# A nanobody against 2-dehydro-3-deoxy-6-phosphogalactonate aldolase

Our target is this aldolase, from Gammaproteobacteria: MNKLFSQYLQQNPIIAILRGIQPQNCLAISQILYDLGIRIIEVPLNSPNPFISIQRLADTFQHKAIIGAGTVLTDQQVEQVYQAGGKIIIAPNLDLQVGIAAKQRQMLWLPGVFTPSEAFLALNHGADALKIFPAEAISPQTIKAWRTVLPVTSKLIAVGGINHHNIHLYLTYCDGIGIGNGLFNVGDDTATVLNKTKSILQTIN

Our starting binder is a 112-residue nanobody: EVQLVESGGGLVQAGGSLRLSCVASGITISSETLAWYRQPPGNERDWVATIIDEETFYADSVKGRFTVSRDNAKNTLYLQMNSLEPEDTATYYCWDEKKKIWGQGTLVTVSS

Predicted starting complex, target first:
């Protein structure tokens, strides 16, 4: 799983965040993202019926994309994501019980961090990547400074406030970018998602 | 006042073809994002295909067999279904994504 995660990030560094997606729309939206080259998709658990959406996505994309959940706050939620077929656990914070639950199920665990102390604690407990959140509150130069002390194998995922204007600055020092509103907002039709996604992907090429 | 009306469903043998139509009134389909969904007996609605301007997107289960298109002059969305399988048996619905309006559906039955 970790090798596949690294491979997908190298091919396309975008993690799609489908906050608020409805189960009836999730396949159509996600097929567009996939056809455009996105390979890592998370459904935040504060979305409507998120486990139904995760199950539908996992059933369709499990062998050709990594599907999972964001805003995972408890070990019980990790179990629910696991039962739905999700393989990646992304959190806004560093909760070691969430990490333990994810690693026991051989899932990817990406805890939210904002300081070097949190980053080292996460890595020492088996984090597969570090979600730097909210990235808009930390400069790319500060992330560069983290790189001088973090293990060279550490994967950094910048999330929060990243758009077509600043994405290349964060990709200089990060292995991936989580994007929500820049790809999908509640109420967007598929044409809007298609155009937003093309705009982001054209910027990183 | 906005209406979507599907037609063209029926009984067909496996390997056969059908063309479904969705005639729109109260909207101009050239400015809309339109989709086909289907509901197999006893199951939930599944996404089939979406057309956005001139770009088309398909569920894996129908890719290569089904083609979505529109005729702006007739204000009609089409679904050409080829190489039909018994698993394609469902009520097929036209969906206007922006207006959030479903058609009434047309039944397709594929016999082996």
């Amino acid at each position: 799983m970790n090798k596949l995660f690294s491979q997908y990030l190298q091919q396309n560094p975008i993690i799609a965040i489908l906050r608020g997606i409805q189960p009836q729309n999730c396949l159509a939206i996600s097929q567009i993202l996939y056809d455009l080259g996105i390979r890592i998709i998370e459904v935040p658990l504060n979305s409507p019926n998120p486990f139904i959406s995760i199950q539908r996505l996992a059933d369709t994309f499990q062998h050709k994309a990594i599907i999972g959940a964001g805003t995972v706050l408890t070990d019980q939620q990790v179990e629910q994501v696991y039962q739905a077929g999700g393989k990646i656990i992304i959190a806004p914070n560093l909760d070691l019980q969430v990490g333990i639950a994810a690693k026991q199920r051989q899932m990817l665990w990406l805890p939210g961090v904002f300081t070097p102390s949190e980053a080292f604690l996460a890595l020492n407990h088996g984090a597969d990547a570090l979600k730097i959140f909210p990235a808009e509150a930390i400069s790319p130069q500060t992330i560069k400074a983290w790189r001088t002390v973090l293990p060279v194998t550490s994967k950094l995922i910048a999330v929060g406030g990243i758009n077509h204007h600043n994405i290349h600055l964060y990709l200089t020092y990060c292995d991936g970018i989580g994007i929500g509103n820049g790809l999908f907002n509640v109420g967007d039709d598929t044409a809007t998602v298609l155009n937003k996604t093309k705009s982001i992907l054209q910027t990183i090429n | 006042e906005v209406q979507l009306v599907e037609s063209g469903g029926g009984l067909v043998q496996a390997g056969g073809s059908l063309r479904l139509s969705c005639v729109a009134s109260g909207i101009t389909i050239s400015s809309e994002t339109l989709a086909w969904y289907r509901q197999p007996p006893g199951n939930e609605r599944d996404w089939v295909a979406t057309i956005i301007d001139e770009e088309t997107f398909y569920a894996d289960s129908v890719k290569g067999r089904f083609t979505v298109s529109r005729d702006n002059a007739k204000n009609t969305l089409y679904l050409q279904m080829n190489s039909l399988e018994p698993e394609d048996t469902a009520t097929y619905y036209c969906w206007d994504e922006k207006k959030k309006i479903w058609g009434q559906g047309t039944l397709v039955t594929v016999s082996s």

The site is mostly helical. Binder Trp47 rests on target Leu27, Ala28 and Gln31, while the CDR2 residues Ile52 and Phe57 cover target Ile32, Thr190, Ala191 and Leu194. From CDR3, Glu97 meets the target loop at Asp189. Binder Glu44, Glu55 and Asp60 form salt bridges with target Arg56, Lys198 and Lys64, respectively.

All the structures and binding effects here are computed, and none is measured. Numbering is sequential along each chain, with no antibody scheme. Each design makes one substitution in the template, our best binder so far.

## Phe57→Met

Per the calculation, Phe57→Met appears to compromise binding severely. The binder's phenyl ring lies against target Ile32 and Leu194, and with methionine no reliable complex emerges. A flexible chain may be a poor replacement for a rigid ring in this template.

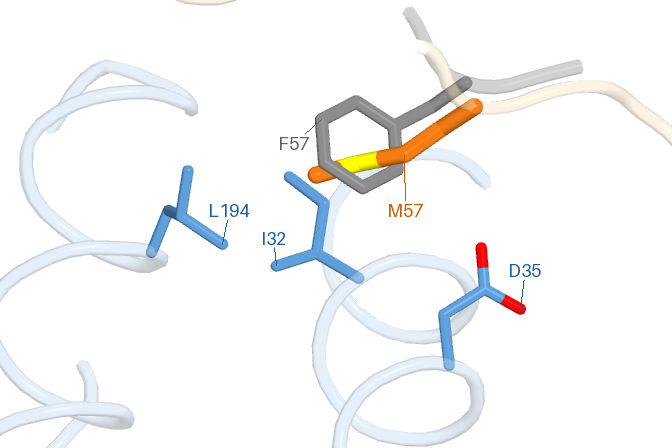
Phe57→Met beside target Ile32, Asp35 and Leu194, with the old side chain gray, the new one orange and the target blue. The close-ups each come from a single predicted structure, whose polar contacts are dashed; the text counts only contacts that most of the models share.

## Phe57→Asn

For the Phe57→Asn variant, predicted binding is much worse. The model cannot settle on a placement. Asparagine is small and polar, so it probably offers little to the two aliphatic target side chains beneath the ring.

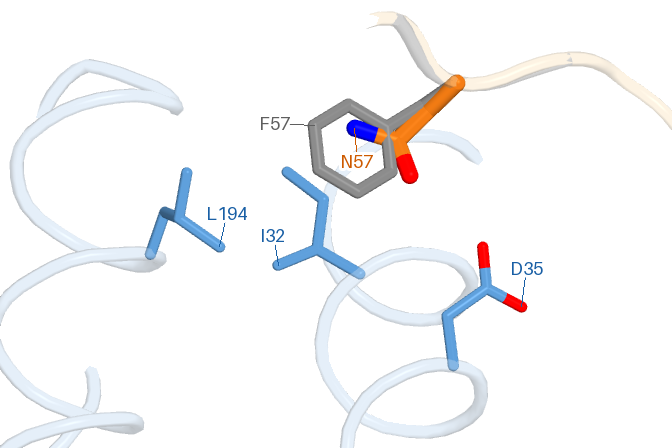
Phe57→Asn overlaid on the template's pose, near target Ile32, Asp35 and Leu194.

## Thr33→Tyr

According to the prediction, Thr33→Tyr binds far worse than the template. This CDR1 threonine only grazes target Asp189, Thr190 and Ala191. With tyrosine the docking becomes uncertain, perhaps because the gap is too narrow for a ring.

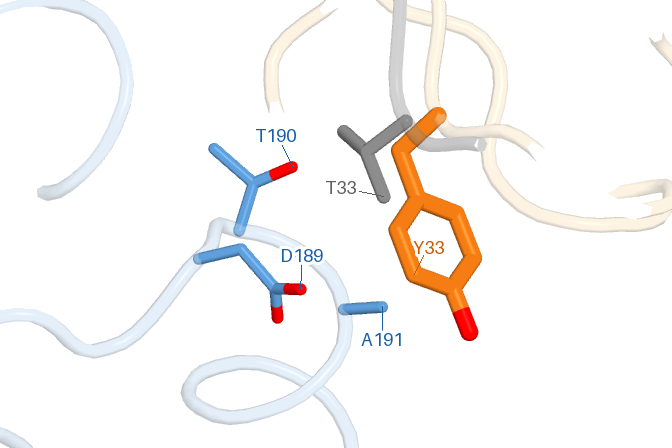
Thr33→Tyr near target Asp189, Thr190 and Ala191.

## Ile52→Glu

For this binder, Ile52→Glu is expected to hinder binding greatly. Isoleucine nestles against target Thr190, Ala191 and Leu194, whereas glutamate yields no dependable structure. Pressing a charge onto that largely nonpolar surface is likely to be costly.

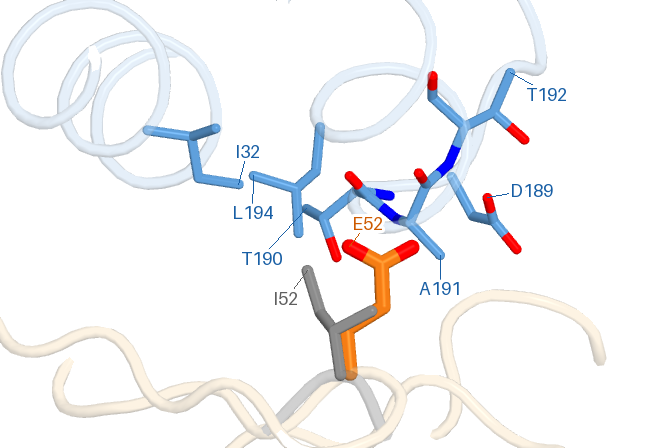
Ile52→Glu overlaid on the template's pose, near target Thr190, Ala191 and Leu194.

## Glu97→Lys

Now we evaluate Glu97→Lys, and the modelled binding is far weaker. The binder's glutamate sits close to target Asp189, a like charge, so you might expect lysine to help. But glutamate also hydrogen-bonds to the backbone and side chain of target Thr190. Lysine's ammonium group cannot accept hydrogen bonds, which may be why no convincing complex forms.

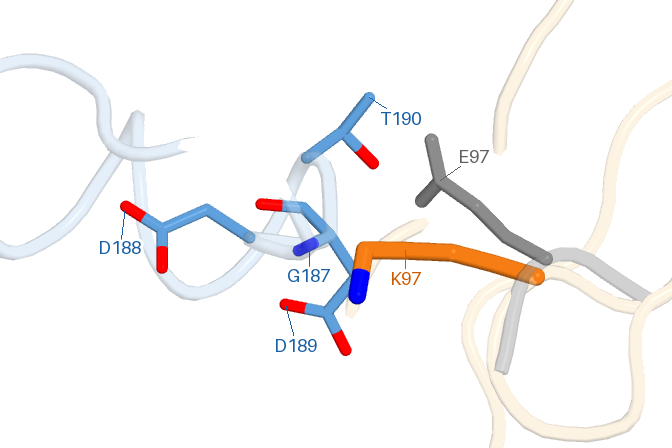
Glu97→Lys overlaid on the template's pose, near target Asp189 and Thr190.

## Ile52→Gln

The Ile52→Gln variant should, by prediction, bind much less tightly than the template. Glutamine is uncharged, yet the binder again finds no clear position. So charge alone seems not to explain the glutamate result, and the patch around target Ala191 and Leu194 probably prefers a hydrophobic partner.

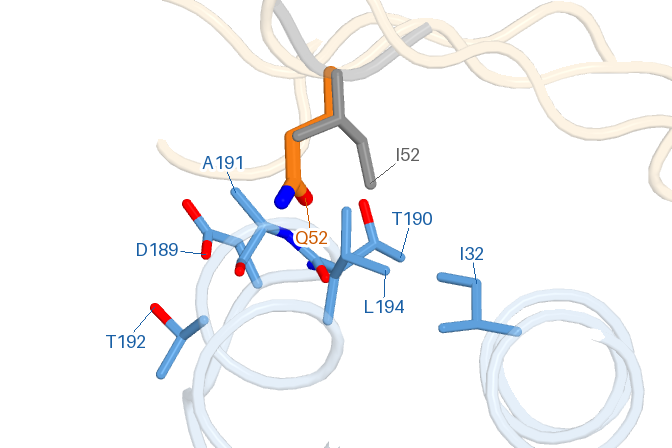
Ile52→Gln overlaid on the template's pose, near target Thr190, Ala191 and Leu194.

## Glu55→Tyr

In the model, Glu55→Tyr appears to boost binding greatly. This CDR2 position gives up its salt bridge with target Lys198, but tyrosine hydrogen-bonds to the same lysine and also lays its ring against target Leu194. The gain plausibly comes from covering nonpolar surface while keeping a polar link. This design becomes our template.

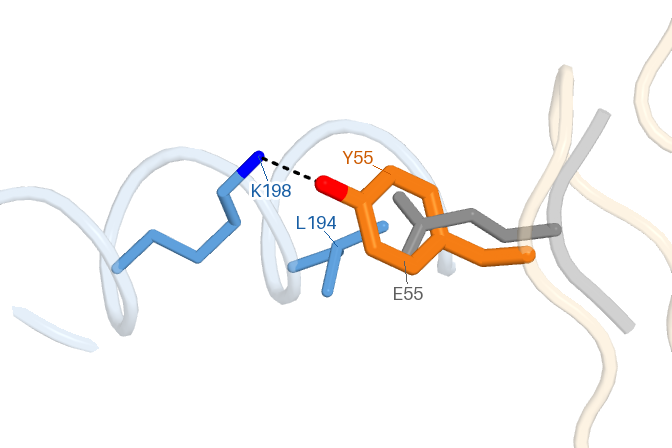
Glu55→Tyr with target Leu194 and Lys198.

## Glu97→Val

With Glu97→Val, the computed binding is far worse, and there is no trustworthy complex to inspect. Valine would remove the like charge beside target Asp189, but its side chain cannot hydrogen-bond to target Thr190. That loss may well outweigh any relief.

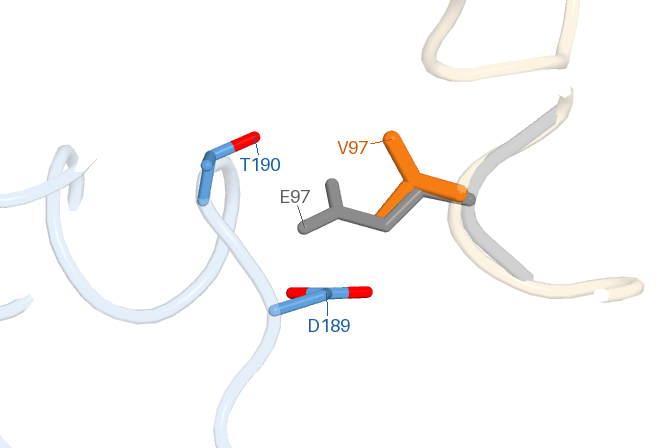
Glu97→Val overlaid on the template's pose, near target Asp189 and Thr190.

## Glu97→Asp

The prediction has Glu97→Asp binding better than the template. Aspartate keeps the hydrogen bonds to target Thr190 and still touches Asp189, but the close approach of like charges is gone. One methylene less seems to position the carboxylate more comfortably.

Notice that the gain comes despite lost salt bridges, from binder Glu44 to target Arg56 and from binder Lys63 to target Asp35. We carry Asp97 forward with Tyr55.

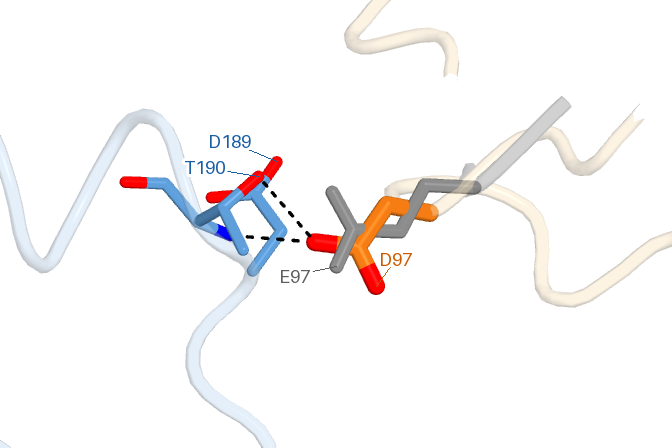
Glu97→Asp with target Asp189 and Thr190.

## Asp97→Gln

Asp97→Gln is predicted to hinder binding badly. Glutamine still hydrogen-bonds to target Thr190, though it packs less against that residue, and binder Lys63 regains its salt bridge with target Asp35. These contacts do not explain so large a drop. Possibly a carboxylate accepts those hydrogen bonds better than a neutral amide does.

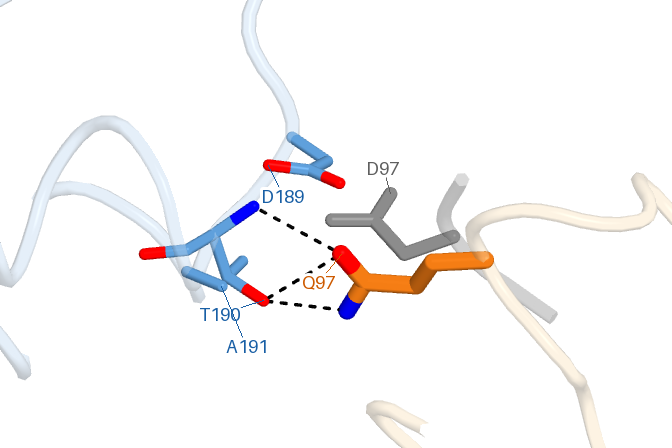
Asp97→Gln with target Asp189, Thr190 and Ala191.

## Phe57→Met with Tyr55 and Asp97

We evaluate Phe57→Met on the present template, and the modelled binding is about as strong as with phenylalanine. The ring touches target Ile32, Asp35 and Leu194, whereas methionine keeps Ile32 and turns toward Ala28, Gln31 and Thr190. Binder Tyr55 trades its hydrogen bond with target Lys198 for one with Asp35, and binder Thr33 gains one with target Asp189.

Recall how poorly this substitution fares in the starting binder. Tyr55 and Asp97 may steady the interface enough to absorb it, though we cannot separate their contributions. The template keeps Phe57.

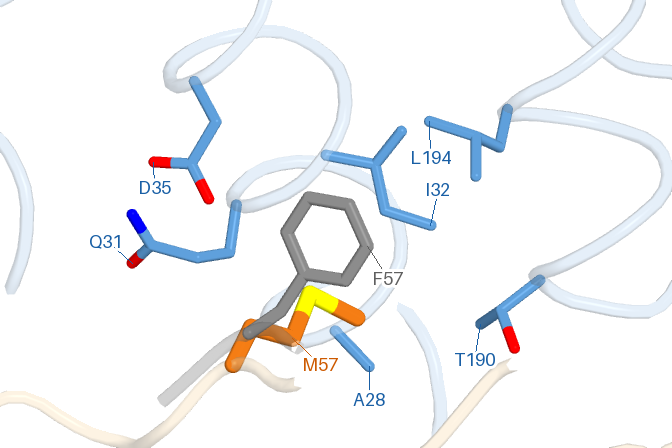
Phe57→Met with target Ala28, Gln31, Ile32, Asp35, Thr190 and Leu194.

## Thr33→Leu

The Thr33→Leu variant is expected to bind far less tightly than the template. Threonine now rests against target Ala191, which might seem to invite a more hydrophobic neighbor. Yet leucine leaves the binder without a well-defined position, suggesting again that room is short.

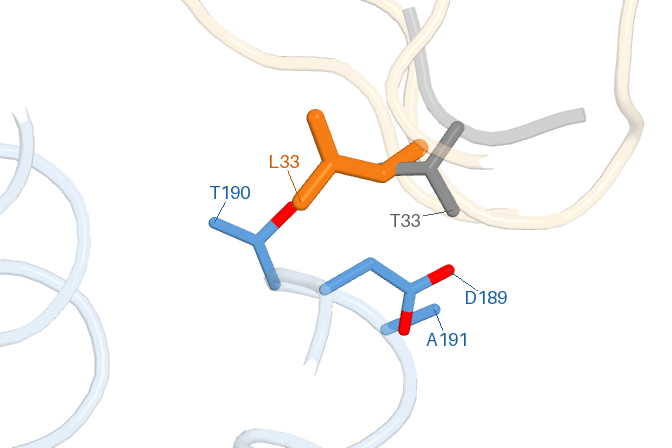
Thr33→Leu overlaid on the template's pose, near target Asp189, Thr190 and Ala191.

## Thr33→Phe

Per the calculation, Thr33→Phe appears to compromise binding heavily. The snug contact with target Ala191 gives way to an unresolved complex. Phenylalanine has no hydroxyl, so bulk, shared with tyrosine and leucine, is the likelier problem.

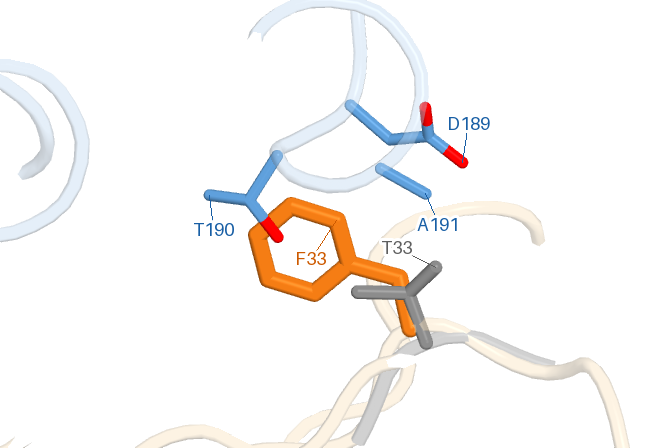
Thr33→Phe overlaid on the template's pose, near target Asp189, Thr190 and Ala191.

## Asp97→His

For the Asp97→His variant, predicted binding is much worse, and the model gives no secure arrangement. Histidine can form hydrogen bonds, but its larger, uncharged or positive ring probably cannot reproduce the carboxylate's hold on target Thr190.

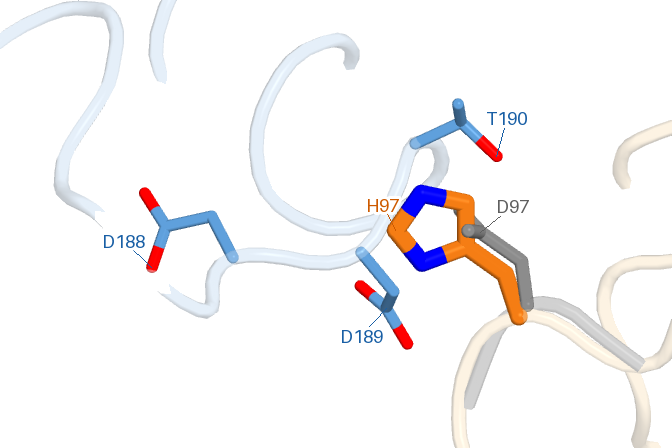
Asp97→His near target Asp188, Asp189 and Thr190.

## Thr33→Ser

According to the prediction, Thr33→Ser binds better than the template. The binder gives up its packing against target Ala191 and gains a hydrogen bond to Thr190. Removing a methyl group may let the hydroxyl reach its partner in this tight space. We keep the serine.

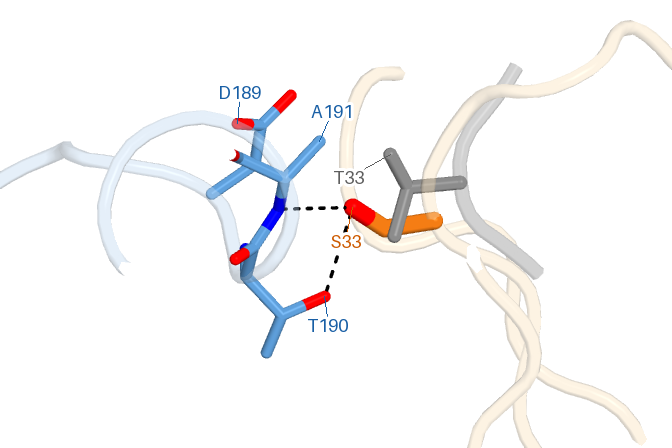
Thr33→Ser with target Asp189, Thr190 and Ala191.

## Thr33→Ser/Glu55→Tyr/Glu97→Asp

Our best design overall carries these three substitutions: EVQLVESGGGLVQAGGSLRLSCVASGITISSESLAWYRQPPGNERDWVATIIDEYTFYADSVKGRFTVSRDNAKNTLYLQMNSLEPEDTATYYCWDDKKKIWGQGTLVTVSS

It is predicted to bind far better than the starting nanobody, with a confidently modelled interface. The salt bridge from binder Glu44 to target Arg56 is present again, although binder Lys63 lies close to the like charge of target Lys64.

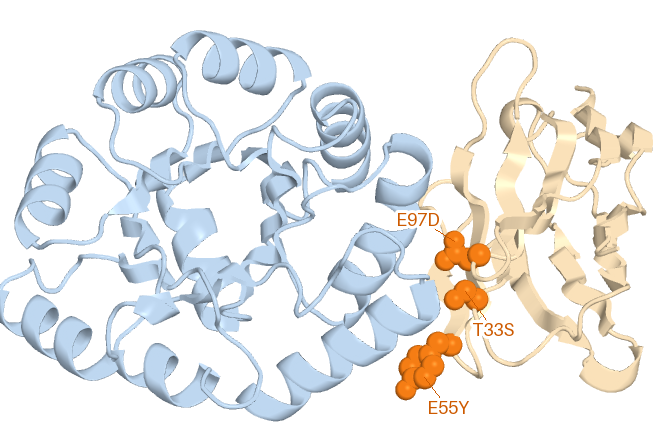
The whole complex, with the target pale blue, the binder pale orange and Thr33→Ser/Glu55→Tyr/Glu97→Asp as orange spheres.

## What this target wants

First, the predictions favor compact hydrogen-bonding partners for target Thr190. Binder position 97 does best with a carboxylate, aspartate ahead of glutamate, even with target Asp189 next door. Position 33 does best with the small hydroxyl of serine.

Second, they favor hydrophobic cover over target Ile32, Ala191 and Leu194. That means isoleucine at binder position 52, phenylalanine at 57, and tyrosine at 55, where the side chain also reaches target Lys198. Methionine is tolerated at 57 only in the improved template.

Binder Trp47 on the neighboring helix and the salt bridges from Glu44 and Asp60 complete the modelled interface, though their importance is untested here.

Finally, the predictions argue against bulky side chains at binder position 33, polar ones at 52 or 57, and replacing the acid at 97, even with a residue that keeps its hydrogen bonds.